Interviewer: The site centres on a tryptophan in a loop near the start of our target, an HTH cro/C1-type domain-containing protein. The binder is an 87-residue minibinder.

Target: MTEQFSRWDSAEYLKTEEDMANYLDACMEEAGDDPAFIAKALGTIARARGMTQVARDAGLSRESLYRALSGEGNPEFGTILKVVKALGLKLHAST

Starting binder: EDALIVLLKKAKGDKEAGRKFLNAIKEFAKKGDFKKLLKYLDVLEGYFDKEILKEIIKVFKENAKKFSPKVQKVFYNIRISLAKKLQ

Co-folded model of the target and the binder:
């Protein structure tokens, strides 16, 4: 008989909008020049917010949103901006 | 993808795979490798026993100071989320 183990969803630690914004900032600081890493970070936030609703707000199918944020592709920057807006996030530049 | 990540995705609930995962997490935490830690956290969506979860929480707690304040906040949220699975 297989032992029972606890399940954990990686998106569960992103509960508030503040947590989601801090998470993206942390990822940008660490490897903001890595498009796959940042796309996957946005994907984690999108799962925490609800993939169906984020896709709707971004004007994407759920499937297209998943592929864009999987880290396996090279989504257009316009697509990324639509996702950031759908997540309720604002981009700011700093030095 | 790391071969270990692929294996863990297919062998959810495997106690030996959970031990290998813990060892990898320990290594990345010691190196201060936030990107690798997040990559491996995605596979925690599988099952792990409570002893391994306790050890993972300890690793994040003991190594948090190696990282930036924003990453420390992420680690805190991760620890709280994992601790709920132990209850």
């Amino acid at each position: 008989m297989t032992e029972q183990f606890s399940r954990w969803d990686s998106a569960e630690y992103l509960k508030t909008e503040e947590d989601m914004a801090n998470y993206l900032d942390a990822c940008m600081e660490e490897a903001g020049d890595d498009p796959a890493f940042i796309a996957k970070a946005l994907g984690t936030i999108a799962r925490a917010r609800g993939m169906t609703q984020v896709a709707r707000d971004a004007g994407l199918s759920r499937e297209s949103l998943y592929r864009a944020l999987s880290g396996e592709g090279n989504p257009e920057f316009g697509t990324i901006l639509k996702v950031v807006k759908a997540l309720g996030l604002k981009l700011h530049a700093s030095t | 993808e790391d071969a270990l990540i692929v294996l863990l995705k297919k062998a959810k609930g495997d106690k030996e795979a959970g031990r290998k995962f813990l060892n990898a997490i320990k290594e990345f935490a010691k190196k201060g490798d936030f990107k690798k830690l997040l990559k491996y956290l995605d596979v925690l969506e599988g099952y792990f026993d409570k002893e391994i979860l306790k050890e993972i929480i300890k690793v994040f707690k003991e190594n948090a100071k190696k990282f930036s304040p924003k990453v420390q906040k992420v680690f805190y949220n991760i620890r709280i989320s994992l601790a709920k699975k132990l209850q």

Designer: That tryptophan is the target's W8, and the binder meets it and the neighbouring helices mainly through helices 3 and 5. Every structure and outcome here is computed, and none has been confirmed by experiment.

Interviewer: Take L41N+S81K. Binder L41, in helix 3, rests on target W8, while S81, in helix 5, hydrogen-bonds to W8 and touches it and Y13. Which binds more tightly, this design or the starting baseline?

Designer: The baseline, by a wide predicted margin. The variant has no reliable placement on the target. Losing a nonpolar contact or crowding W8 with lysine could each be responsible.

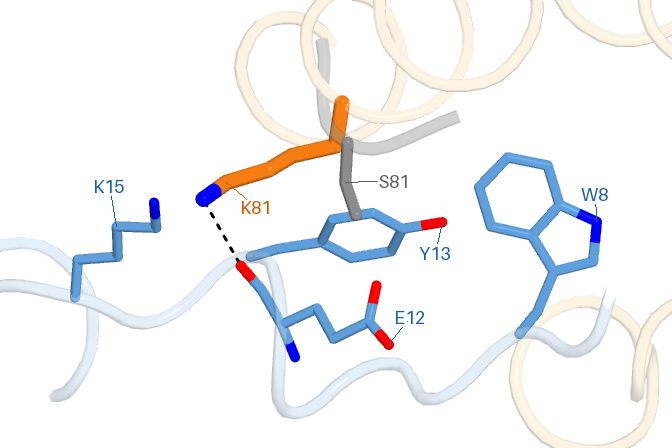
Binder S81K near target W8, E12 and Y13, with the old side chain gray, the new one orange and target residues blue. Each close-up shows one of several predicted models, with close polar atoms joined by dashes; only those that persist from model to model count as bonds in the text.

Interviewer: Is E1S+K15R+L41D expected to keep, gain or lose binding? Binder E1 has no steady contact, binder K15 grazes target F5, and L41 again starts on W8.

Designer: It is likely to lose binding. S1 and R15 make no lasting contact, and D41 leaves W8 for target S10 and a salt bridge with K40. That bridge may be poor compensation for covering an aromatic ring.

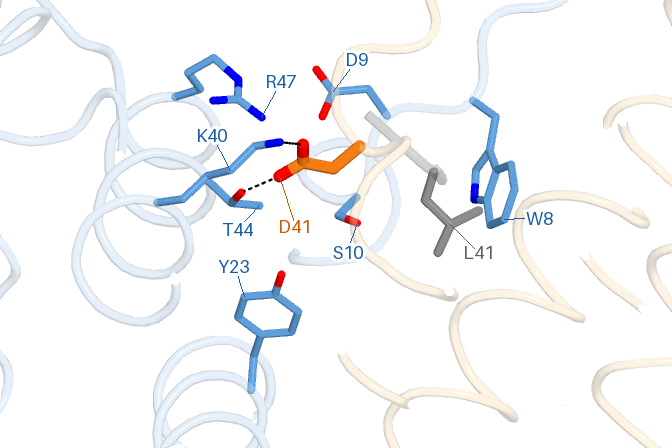
Binder L41D with target W8, S10 and K40.

Interviewer: In helix 5, N77 touches target Y13 and hydrogen-bonds to D19. K85 contacts the target's S6 to W8 stretch and pairs with E12. With N77R+K85H, would binding suffer?

Designer: No, it is predicted to hold steady, so the baseline stays. R77 forms a salt bridge with D19, while H85 keeps the loop contacts and hydrogen-bonds to E12. The same partners remain engaged, which may explain the tie.

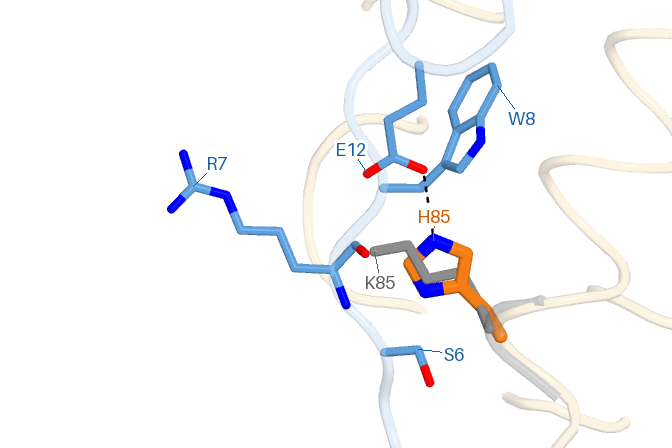
Binder K85H with target S6, R7, W8 and E12.

Interviewer: Say we make F34V+K85R. F34, in helix 3, lies against target A26, C27, E30 and F37, and K85 holds the loop and E12. Gain, loss or no real change?

Designer: A predicted loss. R85 keeps much the same partners, but V34 reaches only E30. Valine is probably too small to cover that patch.

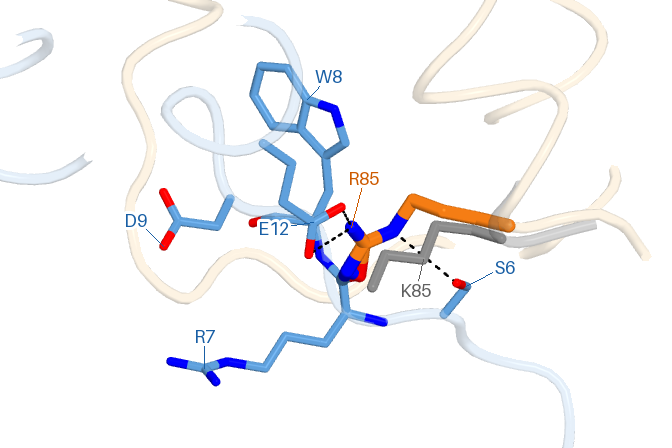
Binder K85R with target S6, R7, W8 and E12.

Interviewer: How does Y47H+N77R+I78W fare? Binder Y47 lies along target F5, S6 and R7, N77 meets Y13 and D19, and I78 sits against W8 and Y13.

Designer: Worse, in the prediction. The binder shifts, H47 only brushes the target, and R77 pairs with D19 but leaves Y13. W78 still meets both rings, though its bulk might force the shift.

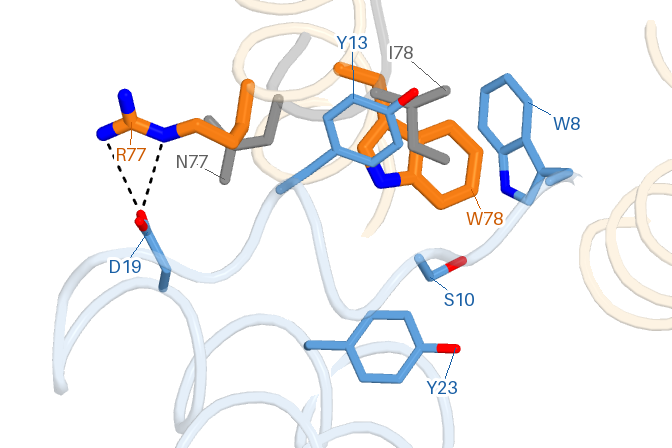
Binder I78W+N77R with target W8, Y13 and D19.

Interviewer: In D42E+V74Y+K84R, binder D42 starts paired with target K40, V74 rests on Y23, and K84 has no steady partner. Does the variant or the baseline bind more tightly?

Designer: The prediction strongly favors the baseline, and no dependable pose emerges. I suspect tyrosine is too large beside Y23, but it is not tested alone.

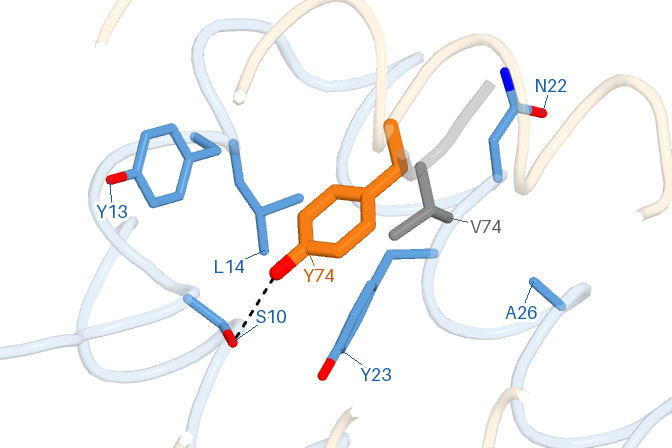
Binder V74Y with target Y13, N22 and Y23.

Interviewer: Should K35L+L53K keep, gain or lose binding? K35, in helix 3, pairs with target D34 and leans on F37. L53, in helix 4, grazes target S6.

Designer: It is expected to lose a great deal, with no convincing pose. Leucine cannot form the salt bridge, and a charge at 53 might disturb the binder's own fold.

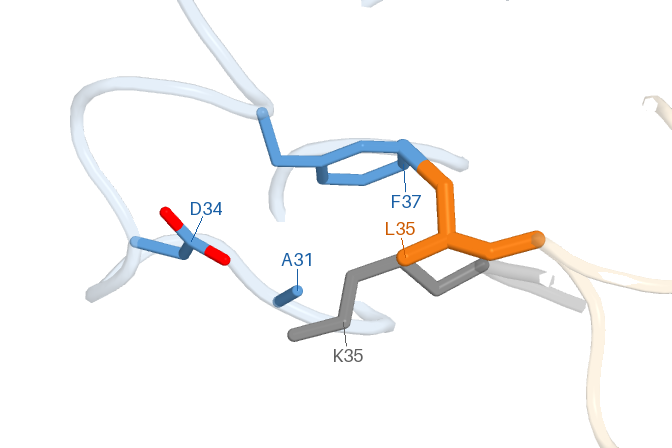
Binder K35L with target A31, D34 and F37.

Interviewer: Would binding suffer with F34W+K70P+L82F? F34 covers the patch around target C27, K70 in helix 5 contacts N22 and A26 and pairs with D25 and E29, and L82 touches W8.

Designer: Yes, severely, by prediction, and the binder cannot be placed with confidence. Proline removes a useful-looking charge and may distort the helix, while tryptophan may overfill position 34.

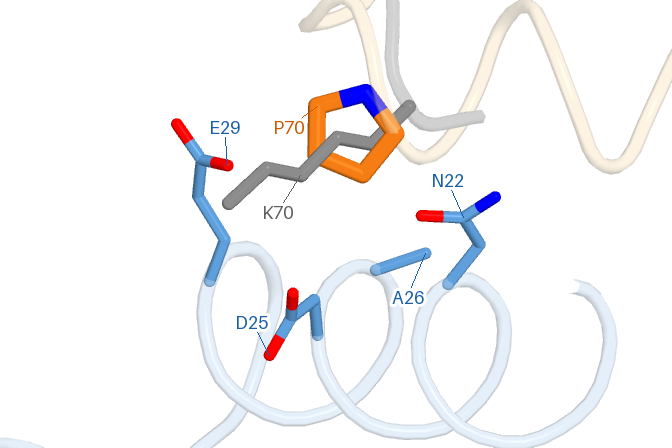
Binder K70P with target N22, D25, A26 and E29.

Interviewer: Suppose we make L38I+D49T+L82F. L38, in helix 3, touches target Y23 and F37, the loop residue D49 touches F5, and L82 sits on W8. Gain, loss or no change?

Designer: A predicted gain, making this the baseline. I38 keeps F37, T49 skims target E3 and F5, and F82 lies on W8. Binder E45 also no longer sits close to the like-charged target D9. That relief or the aromatic pairing may help, but no single replacement can be credited.

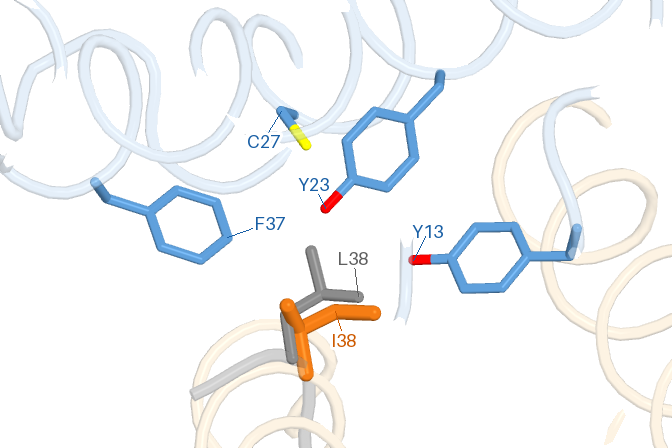
Binder L38I with target Y23 and F37.

Interviewer: How does D42E+V71K+K85H compare? In this baseline, D42 hydrogen-bonds to target S10, V71 in helix 5 touches E30, and K85 touches F5 and pairs with E12.

Designer: It fares better in the prediction, and all three carry forward. E42 pairs with target K40, H85 hydrogen-bonds to E12, and K71 forms salt bridges with E29 and E30. A positive charge plausibly suits that acidic edge.

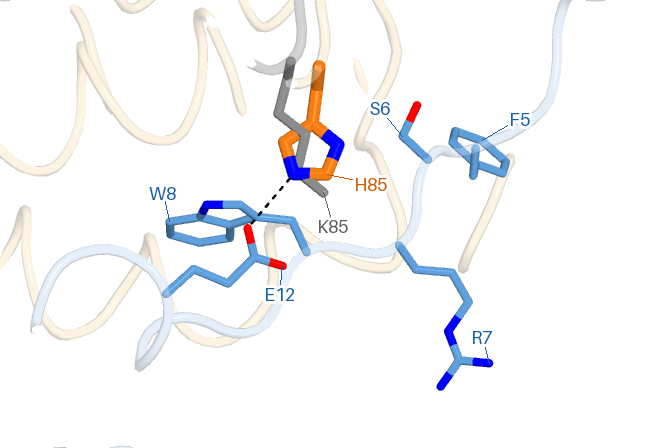
Binder K85H with target F5, W8 and E12.

Interviewer: Neither K39 in helix 3 nor F60 in helix 4 steadily touches the target. Which binds more tightly, K39L+F60L or the baseline?

Designer: The variant is predicted to, and it becomes the baseline. L39 now rests on target F37, probably extending the nonpolar contact. L60 stays out of contact, though it could act through the fold.

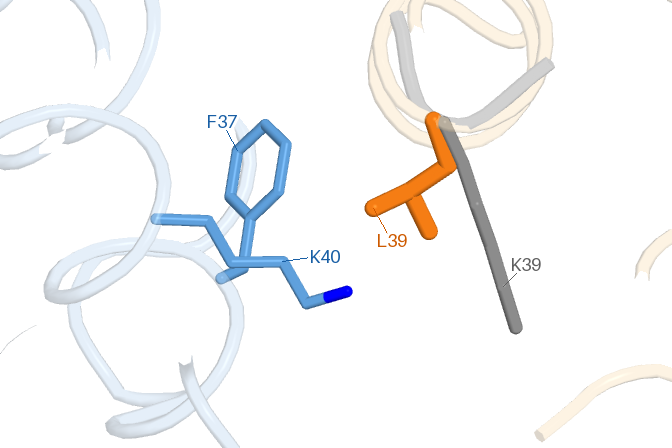
Binder K39L with target F37 and K40.

Interviewer: What do you expect from I38Q+S68Y+N77Y? I38 lies against target Y23 and F37, the loop residue S68 hydrogen-bonds to E29, and N77 meets Y13 and D19.

Designer: A large expected loss of binding, with no trustworthy pose. Glutamine puts a polar group beside aromatic rings, and the tyrosines may not fit where small hydrogen-bonding side chains did.

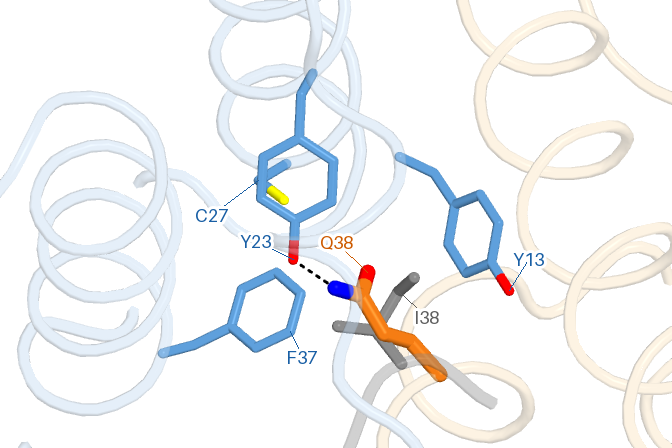
Binder I38Q with target Y23 and F37.

Interviewer: Would K35W+K70E+V74F hurt binding? K35 contacts target E30, D34 and F37, K70 contacts N22, D25 and A26, and V74 rests on Y23.

Designer: Yes, heavily, according to the prediction. The binder docks differently, with W35 over target Y13 and Y23, F74 on Y13 and K15, and E70 just brushing K15. Added bulk and a negative charge facing D25 may spoil the original arrangement.

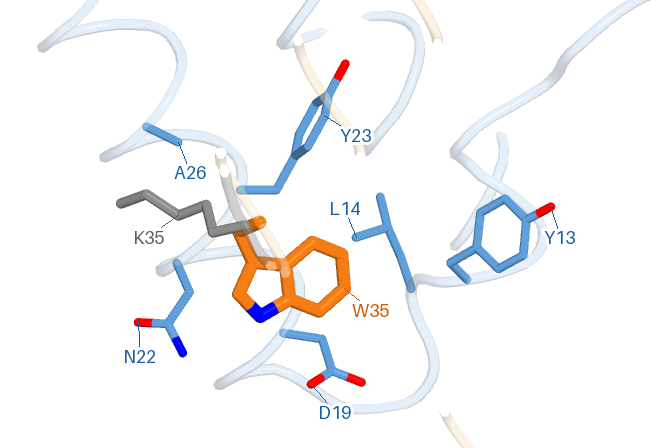
Binder K35W with target Y13, N22 and Y23, the old binder overlaid on the new pose.

Interviewer: Say we restore two starting residues with K71V+F82L. K71 pairs with target E29 and E30, and F82 lies on W8. Gain, loss or no change?

Designer: A computed loss. V71 touches E30 without either salt bridge, and L82 still meets W8. So at least one of K71 and F82 appears to help, and the lost bridges are the more visible explanation.

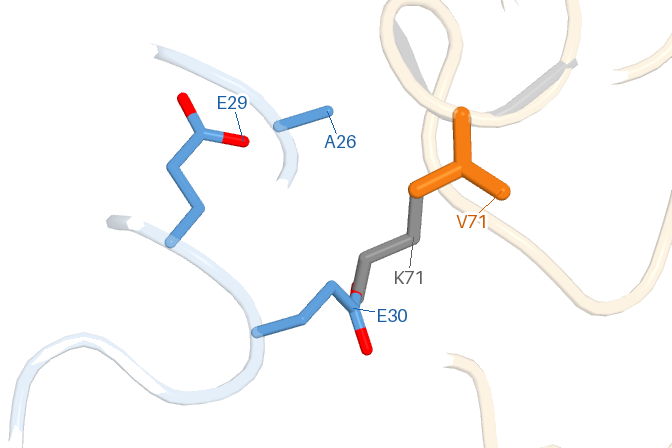
Binder K71V with target E29 and E30.

Interviewer: How does K35R+L44F+F48L fare? K35 holds target E30, D34 and F37, L44 in helix 3 touches W8, and the loop residue F48 touches S6 and W8.

Designer: It is predicted to fare worse. R35 preserves lysine's contacts, but F44 only grazes W8, and L48 leaves it, making a backbone hydrogen bond to S6. Looser packing around the tryptophan is the likely cost.

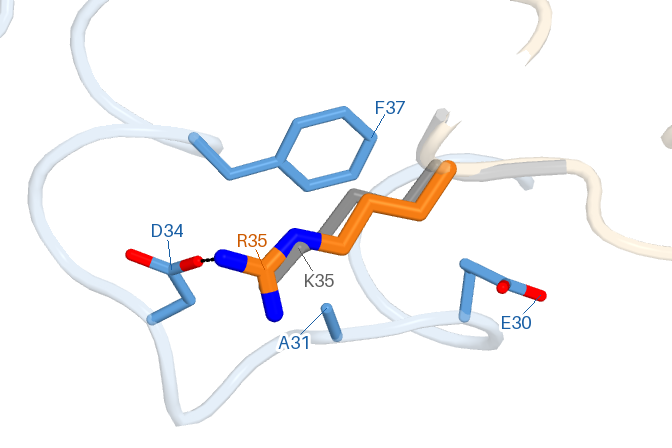
Binder K35R with target E30, D34 and F37.

Interviewer: K35L+E45Y changes that same lysine along with E45, in helix 3, which pairs with target R7. Is the variant or the baseline tighter?

Designer: The baseline, by far, in the prediction. The binder shifts, with L35 taking over target A26 and C27 from F34, and Y45 lying along F5, S6 and R7. Both original salt bridges go, and they may have helped hold the alignment.

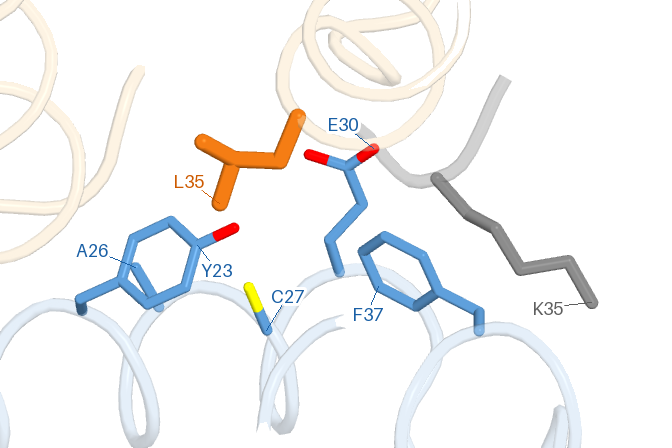
Binder K35L with target A26, C27, E30 and F37, the old binder overlaid on the new pose.

Interviewer: Does L44R+E45S+K73Y keep, gain or lose binding? L44 touches target W8, E45 pairs with R7, and K73, in helix 5, pairs with E18 and D19 and touches N22.

Designer: It is likely to lose binding. R44 has no steady contact, S45 skims W8, and Y73 keeps N22 but offers D19 only a hydrogen bond. Lost packing and lost charge pairs could both contribute.

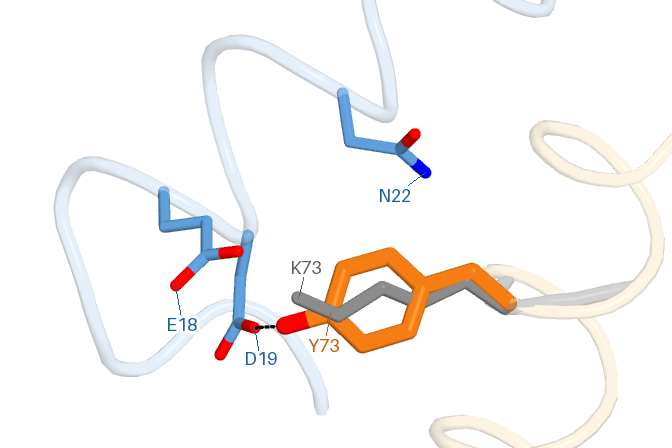
Binder K73Y with target E18, D19 and N22.

Interviewer: Would binding suffer with D33P+E45D+K70R? The binder's loop residue D33 sits near the like-charged target E30, E45 lies against and pairs with R7, and K70 contacts N22, D25 and A26.

Designer: Yes, it is predicted to. P33 removes the repulsion, D45 keeps its salt bridge, and R70 adds one with E29. Binder F34 loses target C27 and D45 no longer packs against R7, but the contacts do not clearly explain the drop.

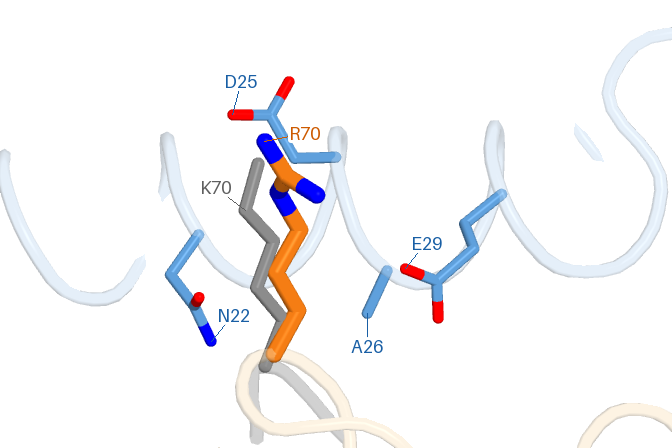
Binder K70R with target N22, D25, A26 and E29.

Interviewer: Which design comes out best overall?

Designer: The one carrying L38I+K39L+D42E+D49T+F60L+V71K+L82F+K85H. It is predicted to bind far better than the start, with a confidently modelled interface.

Final binder: EDALIVLLKKAKGDKEAGRKFLNAIKEFAKKGDFKKLILYLEVLEGYFTKEILKEIIKVLKENAKKFSPKKQKVFYNIRISFAKHLQ

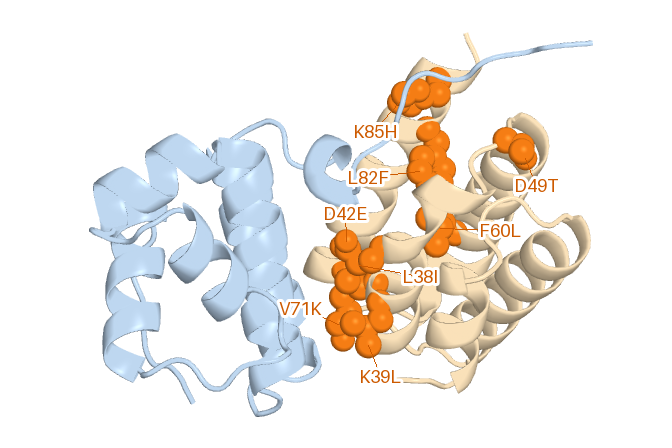
The final complex, with the target pale blue, the binder pale orange and side chains that differ from the start as orange spheres.

Interviewer: What does this target want from a binder?

Designer: The predictions favor close nonpolar packing on its aromatic residues. Binder L44, F48 and F82 surround target W8, with S81 supplying a hydrogen bond. I78 covers Y13, V74 and I38 meet Y23, L39 joins I38 on F37, and F34 covers A26 and C27.

Around that core they favor complementary charges: binder lysines at 35, 70, 71 and 73 facing target D34, D25, E29, E30, E18 and D19, and glutamates at 42 and 45 facing R47 and R7. Binder N77 and H85 add hydrogen bonds to target D19 and E12.

They disfavor designs with aromatic bulk at 74, tryptophan at 78, a smaller or larger residue at 34, polar residues at 38, 41 or 44, or no positive charge at 35 and 70. Since the replacements come in groups, each of these preferences remains an inference.